# Editing a minibinder against a sulfur carrier protein

Our target is the molybdopterin synthase sulfur carrier subunit from Actinomycetes.

Here is its sequence: MITVGYYAAAEDAAGTARERLHTHATTVGELAREVCERHGEPLASIVTVSSFLVGDETTRDPKTSIDGVSAVDVLPPFAGG

And here is our starting minibinder: PLSPEEEERRFERARRDVERLLEVALERKISPEKAVEIMLLVPSLPTLVRVLRVAVETLDPELREYAEAVRRAAEAREAAQ

Structure prediction before any mutation:
Amino acid sequence: MITVGYYAAAEDAAGTARERLHTHATTVGELAREVCERHGEPLASIVTVSSFLVGDETTRDPKTSIDGVSAVDVLPPFAGG
Amino acid sequence: PLSPEEEERRFERARRDVERLLEVALERKISPEKAVEIMLLVPSLPTLVRVLRVAVETLDPELREYAEAVRRAAEAREAAQ
């Protein structure tokens, strides 16, 4: 179970500030794909260009592990949209 | 240029985002300096400094000490530019 936080344009597009996901994703890229499939556009386009806060580390690398992490946050680039 | 209403909306959005990130960063024990770097993924540095100055005045006591440290780190970064 992972809590996904949405900020800025991602929050507007997701329609929520956060959600809990039961997911088998083990990397940022797998989680991002699941989020994109769940919500569709416009969130999917925003997620594609976002940075992610994984626990206490930011990343843009889709291979970043989320194993053992209880929260991931979607942080769109400047202006967010 | 943005209308006064749009400027207010952008400020209020940035404030909401930063306040949420302050709670997250404190919970995850992120250093004030790293918290500034994470927050700069969303608003510009001048906007972040302005938002933090307001947030320190209005946040609940449990967050205030951490928010003050984050504000000081953001101000130091701005002064170094």
């Amino acid at each position: 179970m992972i809590t996904v936080g949405y900020y800025a344009a991602a929050e507007d597009a997701a329609g929520t500030a956060r959600e809990r996901l039961h997911t088998h994703a083990t990397t940022v890229g797998e989680l991002a794909r699941e989020v994109c499939e769940r919500h569709g556009e416009p969130l999917a386009s925003i997620v594609t260009v976002s940075s992610f806060l994984v626990g206490d580390e930011t990343t843009r690398d889709p291979k970043t592990s989320i194993d053992g992490v209880s929260a991931v946050d979607v942080l769109p680039p400047f202006a967010g949209g | 240029p943005l209308s006064p209403e749009e400027e207010e909306r952008r400020f209020e959005r940035a404030r909401r985002d930063v306040e949420r990130l302050l709670e997250v960063a404190l919970e995850r024990k992120i250093s004030p300096e790293k918290a500034v770097e994470i927050m700069l993924l969303v608003p510009s540095l001048p906007t972040l400094v302005r938002v933090l100055r307001v947030a320190v005045e209005t946040l609940d006591p449990e967050l205030r000490e951490y928010a003050e440290a984050v504000r000081r780190a953001a101000e130091a970064r701005e002064a170094a530019q």

Every structure and effect on binding we discuss is computed, and none has been tested by experiment.

## 1. L21Y

We begin on the binder's first helix, where Leu21 rests against the target's Tyr7. The L21Y mutant is predicted to perform far worse than the start, which remains our working design. It finds no reliable placement on the target, perhaps because tyrosine is too bulky here.

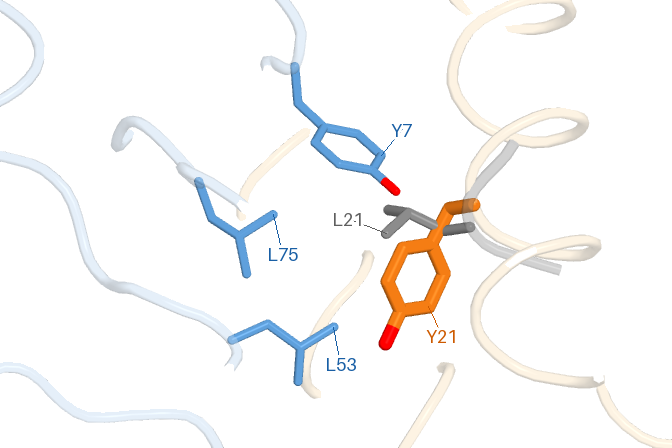
L21Y is shown with the old side chain in gray, the new in orange, and target Tyr7, Leu53 and Leu75 in blue. These views use one predicted model apiece and draw its polar contacts as dashes; only those that persist from model to model count as bonds in the text.

## 2. D17K and R28Y

On the same helix, Asp17 hydrogen-bonds to the backbone of target Ala8 and lies near target Glu11. Binder Arg28 bonds to the target's Gly55 backbone and forms a salt bridge with its Asp73. The predicted effect of D17K with R28Y is strongly negative, so we keep neither. No dependable binding arrangement emerges. Tyrosine cannot form that salt bridge, but either edit could be responsible.

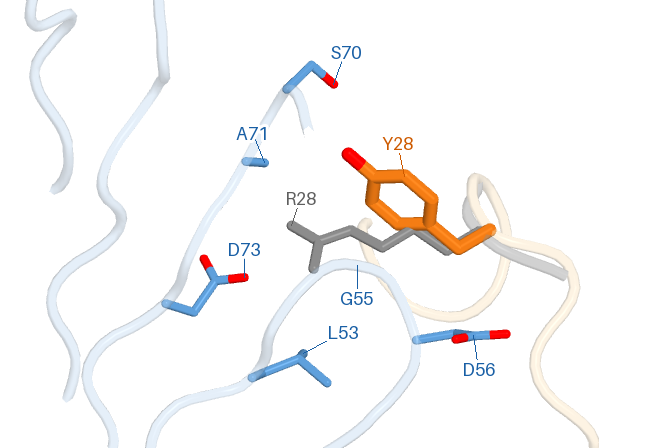
R28Y is laid onto the earlier design's pose, near target Gly55, Asp56 and Asp73.

## 3. R13E and R20V

Now take two first-helix arginines. Arg13 reaches target Ala8 and Asp12. Arg20 hydrogen-bonds to the target backbone at Tyr6 and Ala17, leans on its Tyr7 and pairs with its Glu11. If we introduce R13E and R20V, the computed verdict is impairment, and we drop both.

The binder shifts, bringing Glu13 against target Ala79 and Val20 against target Tyr7 and Phe78. Binder Arg16 also loses its bridge to Glu11, so lost charge pairing is a plausible cause.

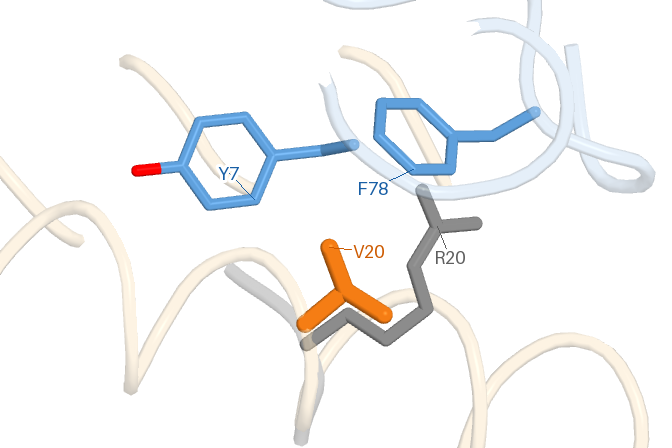
R20V appears beside target Tyr7 and Phe78, with the old binder laid onto the new pose.

## 4. R28V

What about changing only Arg28, the partner of target Gly55 and Asp73? The R28V mutant is predicted to perform far worse than the working design and is set aside. Valine touches target Gly55 and Asp56, but the hydrogen bond and salt bridge are gone, suggesting that simple contact cannot replace them.

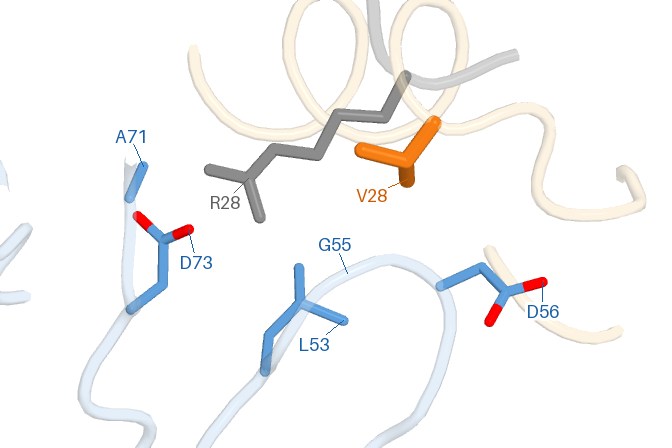
R28V is shown with target Gly55, Asp56 and Asp73.

## 5. D17I

Back to binder Asp17, which bonds to target Ala8 but sits near the like charge of Glu11. The modelled effect of D17I is neutral, so aspartate stays. Isoleucine contacts target Ala8 and Phe78, while the hydrogen bond and binder Arg16's salt bridge disappear. Those losses may offset the relief from repulsion.

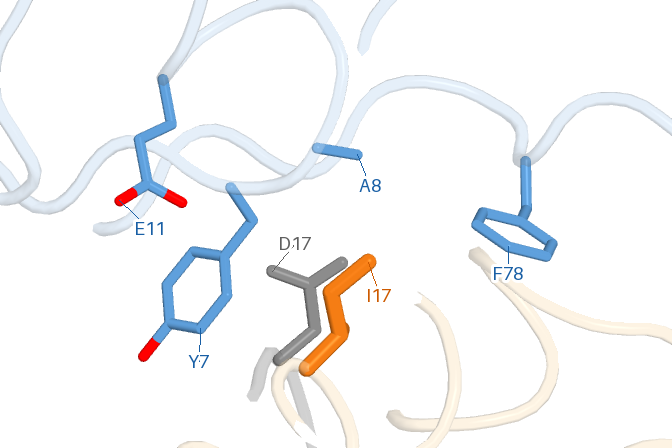
D17I is shown with target Ala8, Glu11 and Phe78.

## 6. L21M

Here the leucine against target Tyr7 becomes a flexible methionine. With L21M, the predicted verdict is impairment, and we retain leucine. Methionine still reaches Tyr7, though binder Asp17 no longer nestles against target Ala8. Since tyrosine also fares badly, leucine's particular shape may matter.

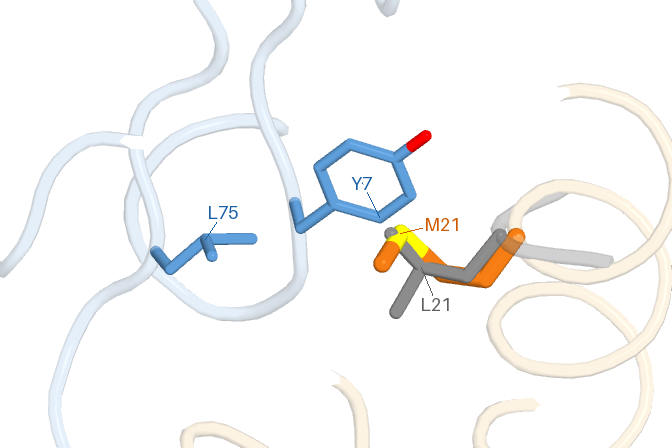
L21M appears beside target Tyr7 and Leu75.

## 7. D17M

Next, methionine replaces Asp17, the neighbor of target Ala8 and Glu11. The D17M mutant is expected to perform on par with the working design and is not adopted. Methionine settles against target Tyr7, while binder positions 13 and 17 both lose their hydrogen bonds to Ala8. Again, gains and losses may cancel.

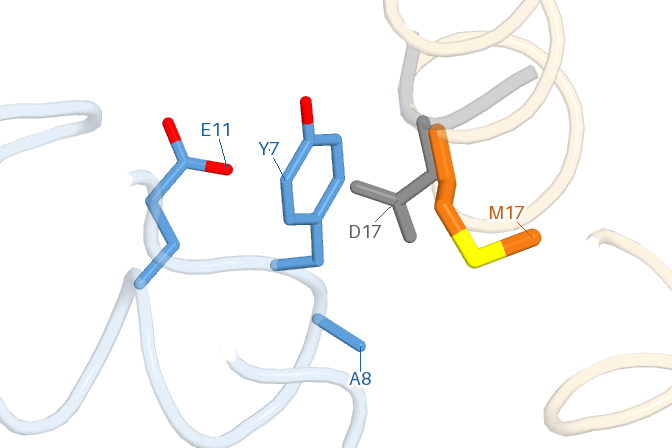
D17M is shown with target Tyr7, Ala8 and Glu11.

## 8. R28Y and I38Y

This mutant changes Arg28, which holds target Gly55 and Asp73, and second-helix Ile38, which lies against target Leu53 and Thr58. The computed effect of R28Y with I38Y is strongly negative, and both are discarded. No convincing complex forms. Losing Arg28 might be enough, as R28V suggests, so we cannot judge Tyr38 separately.

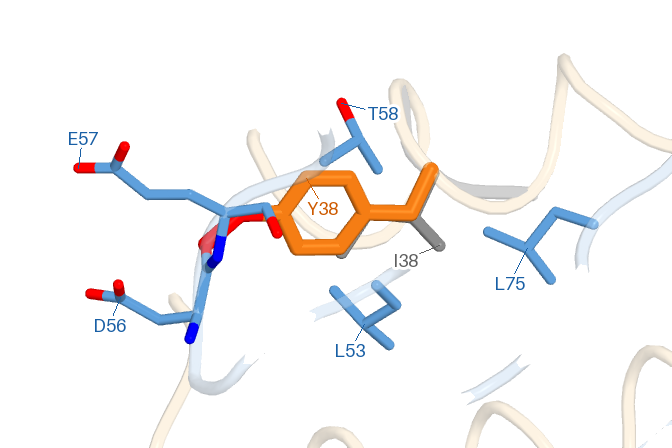
I38Y is shown with target Leu53, Thr58 and Leu75.

## 9. A76E

Ala76, on the binder's fourth helix, has no lasting contact with the target. If we introduce A76E, the predicted verdict is no change, and alanine stays. Glutamate finds no regular partner either, probably because it lies away from the interface.

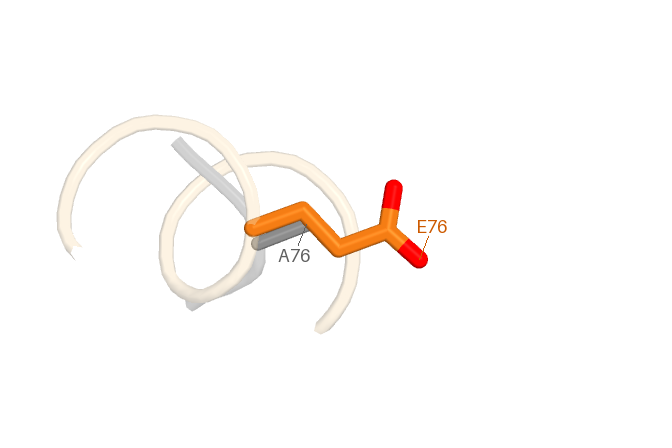
A76E is shown with no target residue close enough to draw.

## 10. I38V

Now we trim one carbon from Ile38, over target Leu53 and Thr58. The I38V mutant performs about like the working design in the predictions, so we keep isoleucine. Valine preserves both contacts, which may explain the tolerance. Elsewhere, binder Leu21 gains contact with target Leu75, and binder Lys34 loses its hydrogen bond to target Asp56.

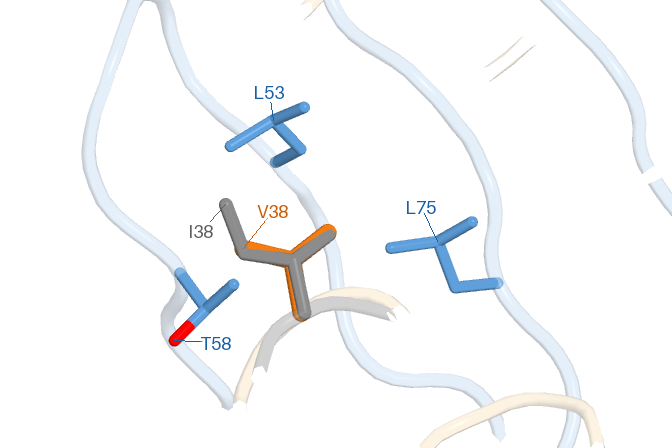
I38V appears beside target Leu53, Thr58 and Leu75.

## 11. R13K

Binder Arg13 bonds to the target's Ala8 backbone and pairs with its Asp12. The predicted effect of R13K is neutral, and we leave it behind. Lysine keeps the salt bridge and still touches Ala8, while binder Leu21 picks up target Leu75. The lost hydrogen bond seems dispensable.

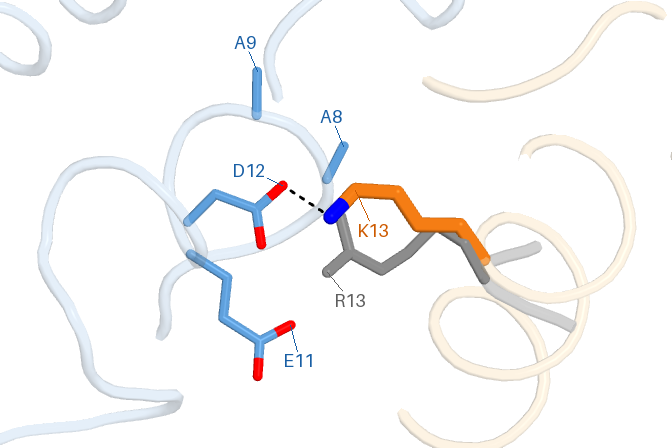
R13K is shown with target Ala8, Glu11 and Asp12.

## 12. R20M and L41E

Recall that Arg20 engages target Tyr6, Tyr7, Glu11 and Ala17. Leu41, on the binder's second helix, covers target Ser51, Thr58 and Leu75. With R20M and L41E together, the computed verdict is severe impairment, so neither goes forward. The binder has no trustworthy docked position. Losing arginine's polar bonds or burying a negative charge could each explain that.

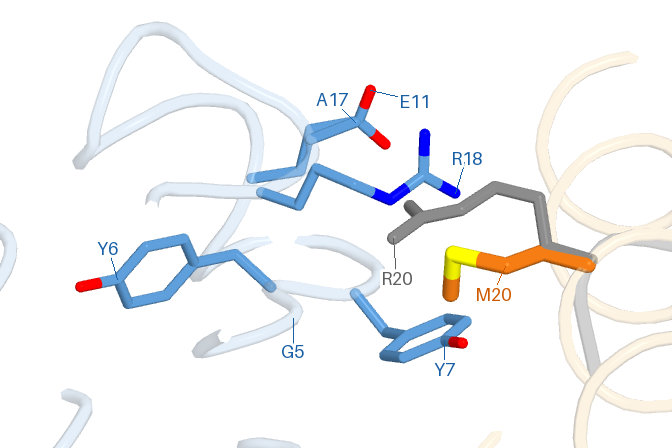
R20M is laid onto the earlier design's pose, near target Tyr6, Tyr7, Glu11 and Ala17.

## 13. R20Q

This time only Arg20 changes, with its backbone bonds and its bridge to target Glu11. The R20Q mutant is predicted to perform far worse than the working design, and arginine stays. We have no reliable complex to inspect, but glutamine is shorter and uncharged, so it probably cannot hold the same partners.

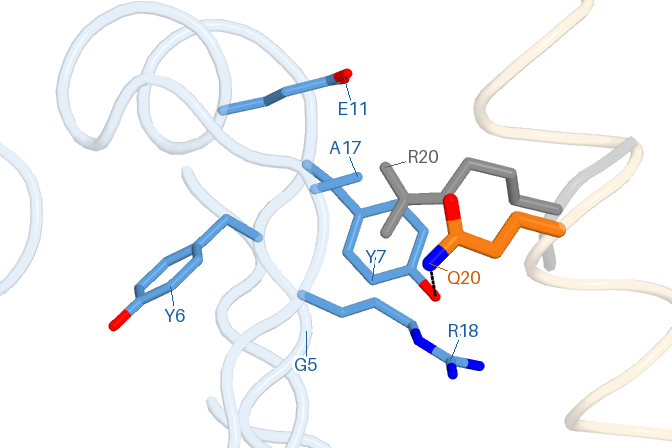
R20Q is shown with target Tyr6, Tyr7, Glu11 and Ala17.

## 14. V42I

Val42, on the binder's second helix, only grazes target Ala8, Leu75, Pro76, Phe78 and Ala79. The predicted effect of V42I is positive, and this mutant becomes our working design. Isoleucine also makes only glancing contacts, now including target Tyr7 instead of Ala79. Its extra carbon may fill this nonpolar space better, though the contacts do not clearly explain the gain.

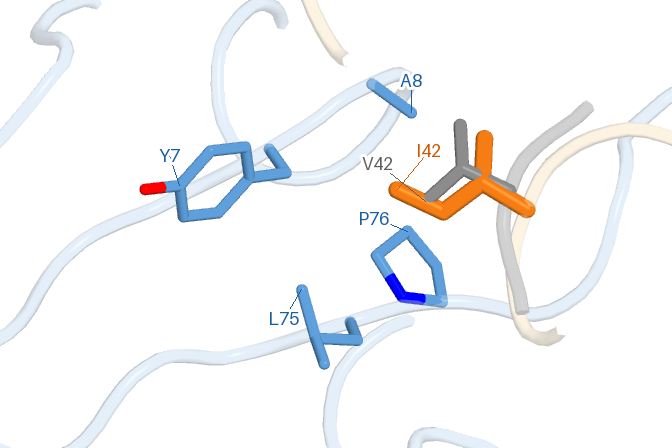
V42I appears among target Tyr7, Ala8, Leu75 and Pro76.

## 15. P43V and R50E

Neither Pro43, in a binder loop, nor Arg50, on its third helix, touches the target consistently. If we introduce P43V and R50E, the computed verdict is improvement, and both join the working design.

Val43 just brushes target Phe78, and Glu50 has no regular target partner. Their surroundings change, however: binder Ile42 now rests on target Leu75 and Pro76, and binder Ser44 on Phe78, while binder Leu41 leaves Leu75. Removing proline may let the loop settle differently, but we cannot credit either edit alone.

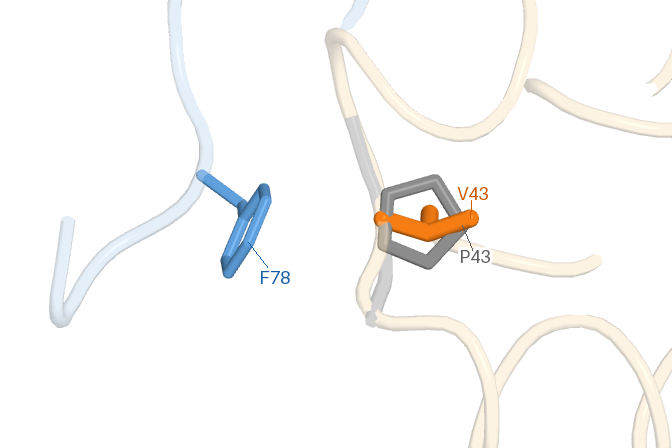
P43V is shown beside target Phe78.

## 16. R13Q

In this working design, Arg13 bonds to target Ala8 and pairs with both Glu11 and Asp12. The R13Q mutant is predicted to perform on par with it and is not kept. Glutamine only skims Ala8 and Asp12, while binder Lys34 gains packing against target Glu57. Arg13's salt bridges apparently add little, perhaps because other arginines still serve this acidic patch.

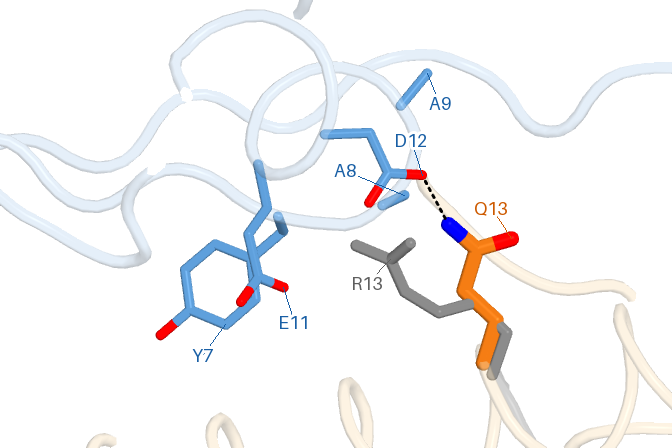
R13Q is shown with target Ala8, Glu11 and Asp12.

## 17. K34R and A73V

Lys34, on the binder's second helix, bonds to the target's Asp56 backbone and pairs with its Glu57. Binder Ala73, on the fourth helix, has no persistent target contact. The modelled effect of K34R with A73V is neutral, so we take neither. Arg34 keeps the hydrogen bond without the salt bridge, Val73 stays unengaged, and binder Ile42 gains target Tyr7. That bridge may be minor, or its loss compensated.

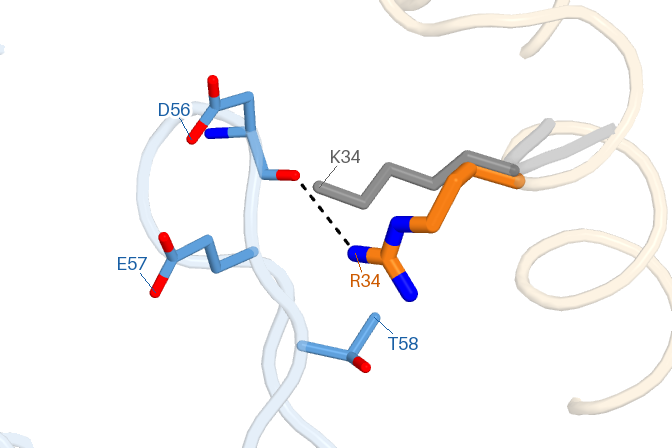
K34R is shown with target Asp56, Glu57 and Thr58.

## What this target wants

Our best design carries V42I, P43V and R50E. It is predicted to bind far better than the start, with a confidently modelled interface.

Here is its sequence: PLSPEEEERRFERARRDVERLLEVALERKISPEKAVEIMLLIVSLPTLVEVLRVAVETLDPELREYAEAVRRAAEAREAAQ

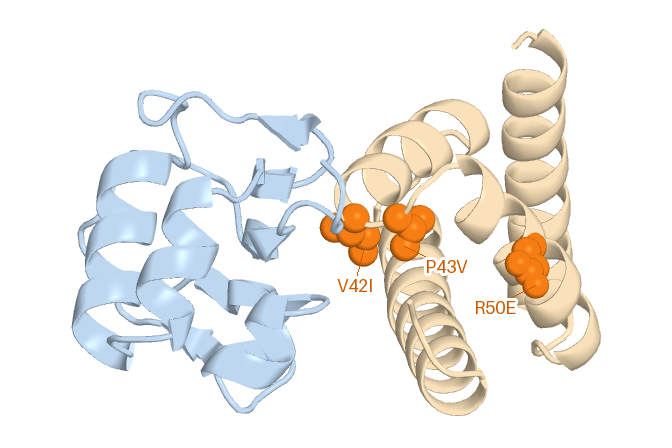
The whole final complex shows the target in pale blue, the binder in pale orange, and side chains that differ from the start as orange spheres.

So what should you take away? The predictions favor long, positive side chains at binder positions 20 and 28, where arginines bond to the target backbone and pair with its Glu11 and Asp73, respectively. They also favor a fitted nonpolar surface: leucine at 21 against target Tyr7, isoleucine or valine at 38 against target Leu53 and Thr58, and isoleucine at 42 beside target Leu75 and Pro76. Binder Leu41 belongs to that surface too, though it is never tested alone. Binder Val43 and Glu50 are favored as a pair.

Binder positions 13, 17, 34, 73 and 76 each accept some substitution without a predicted gain. What the predictions advise against is trading Arg20 or Arg28 for an uncharged residue, or replacing Leu21 with something longer or bulkier.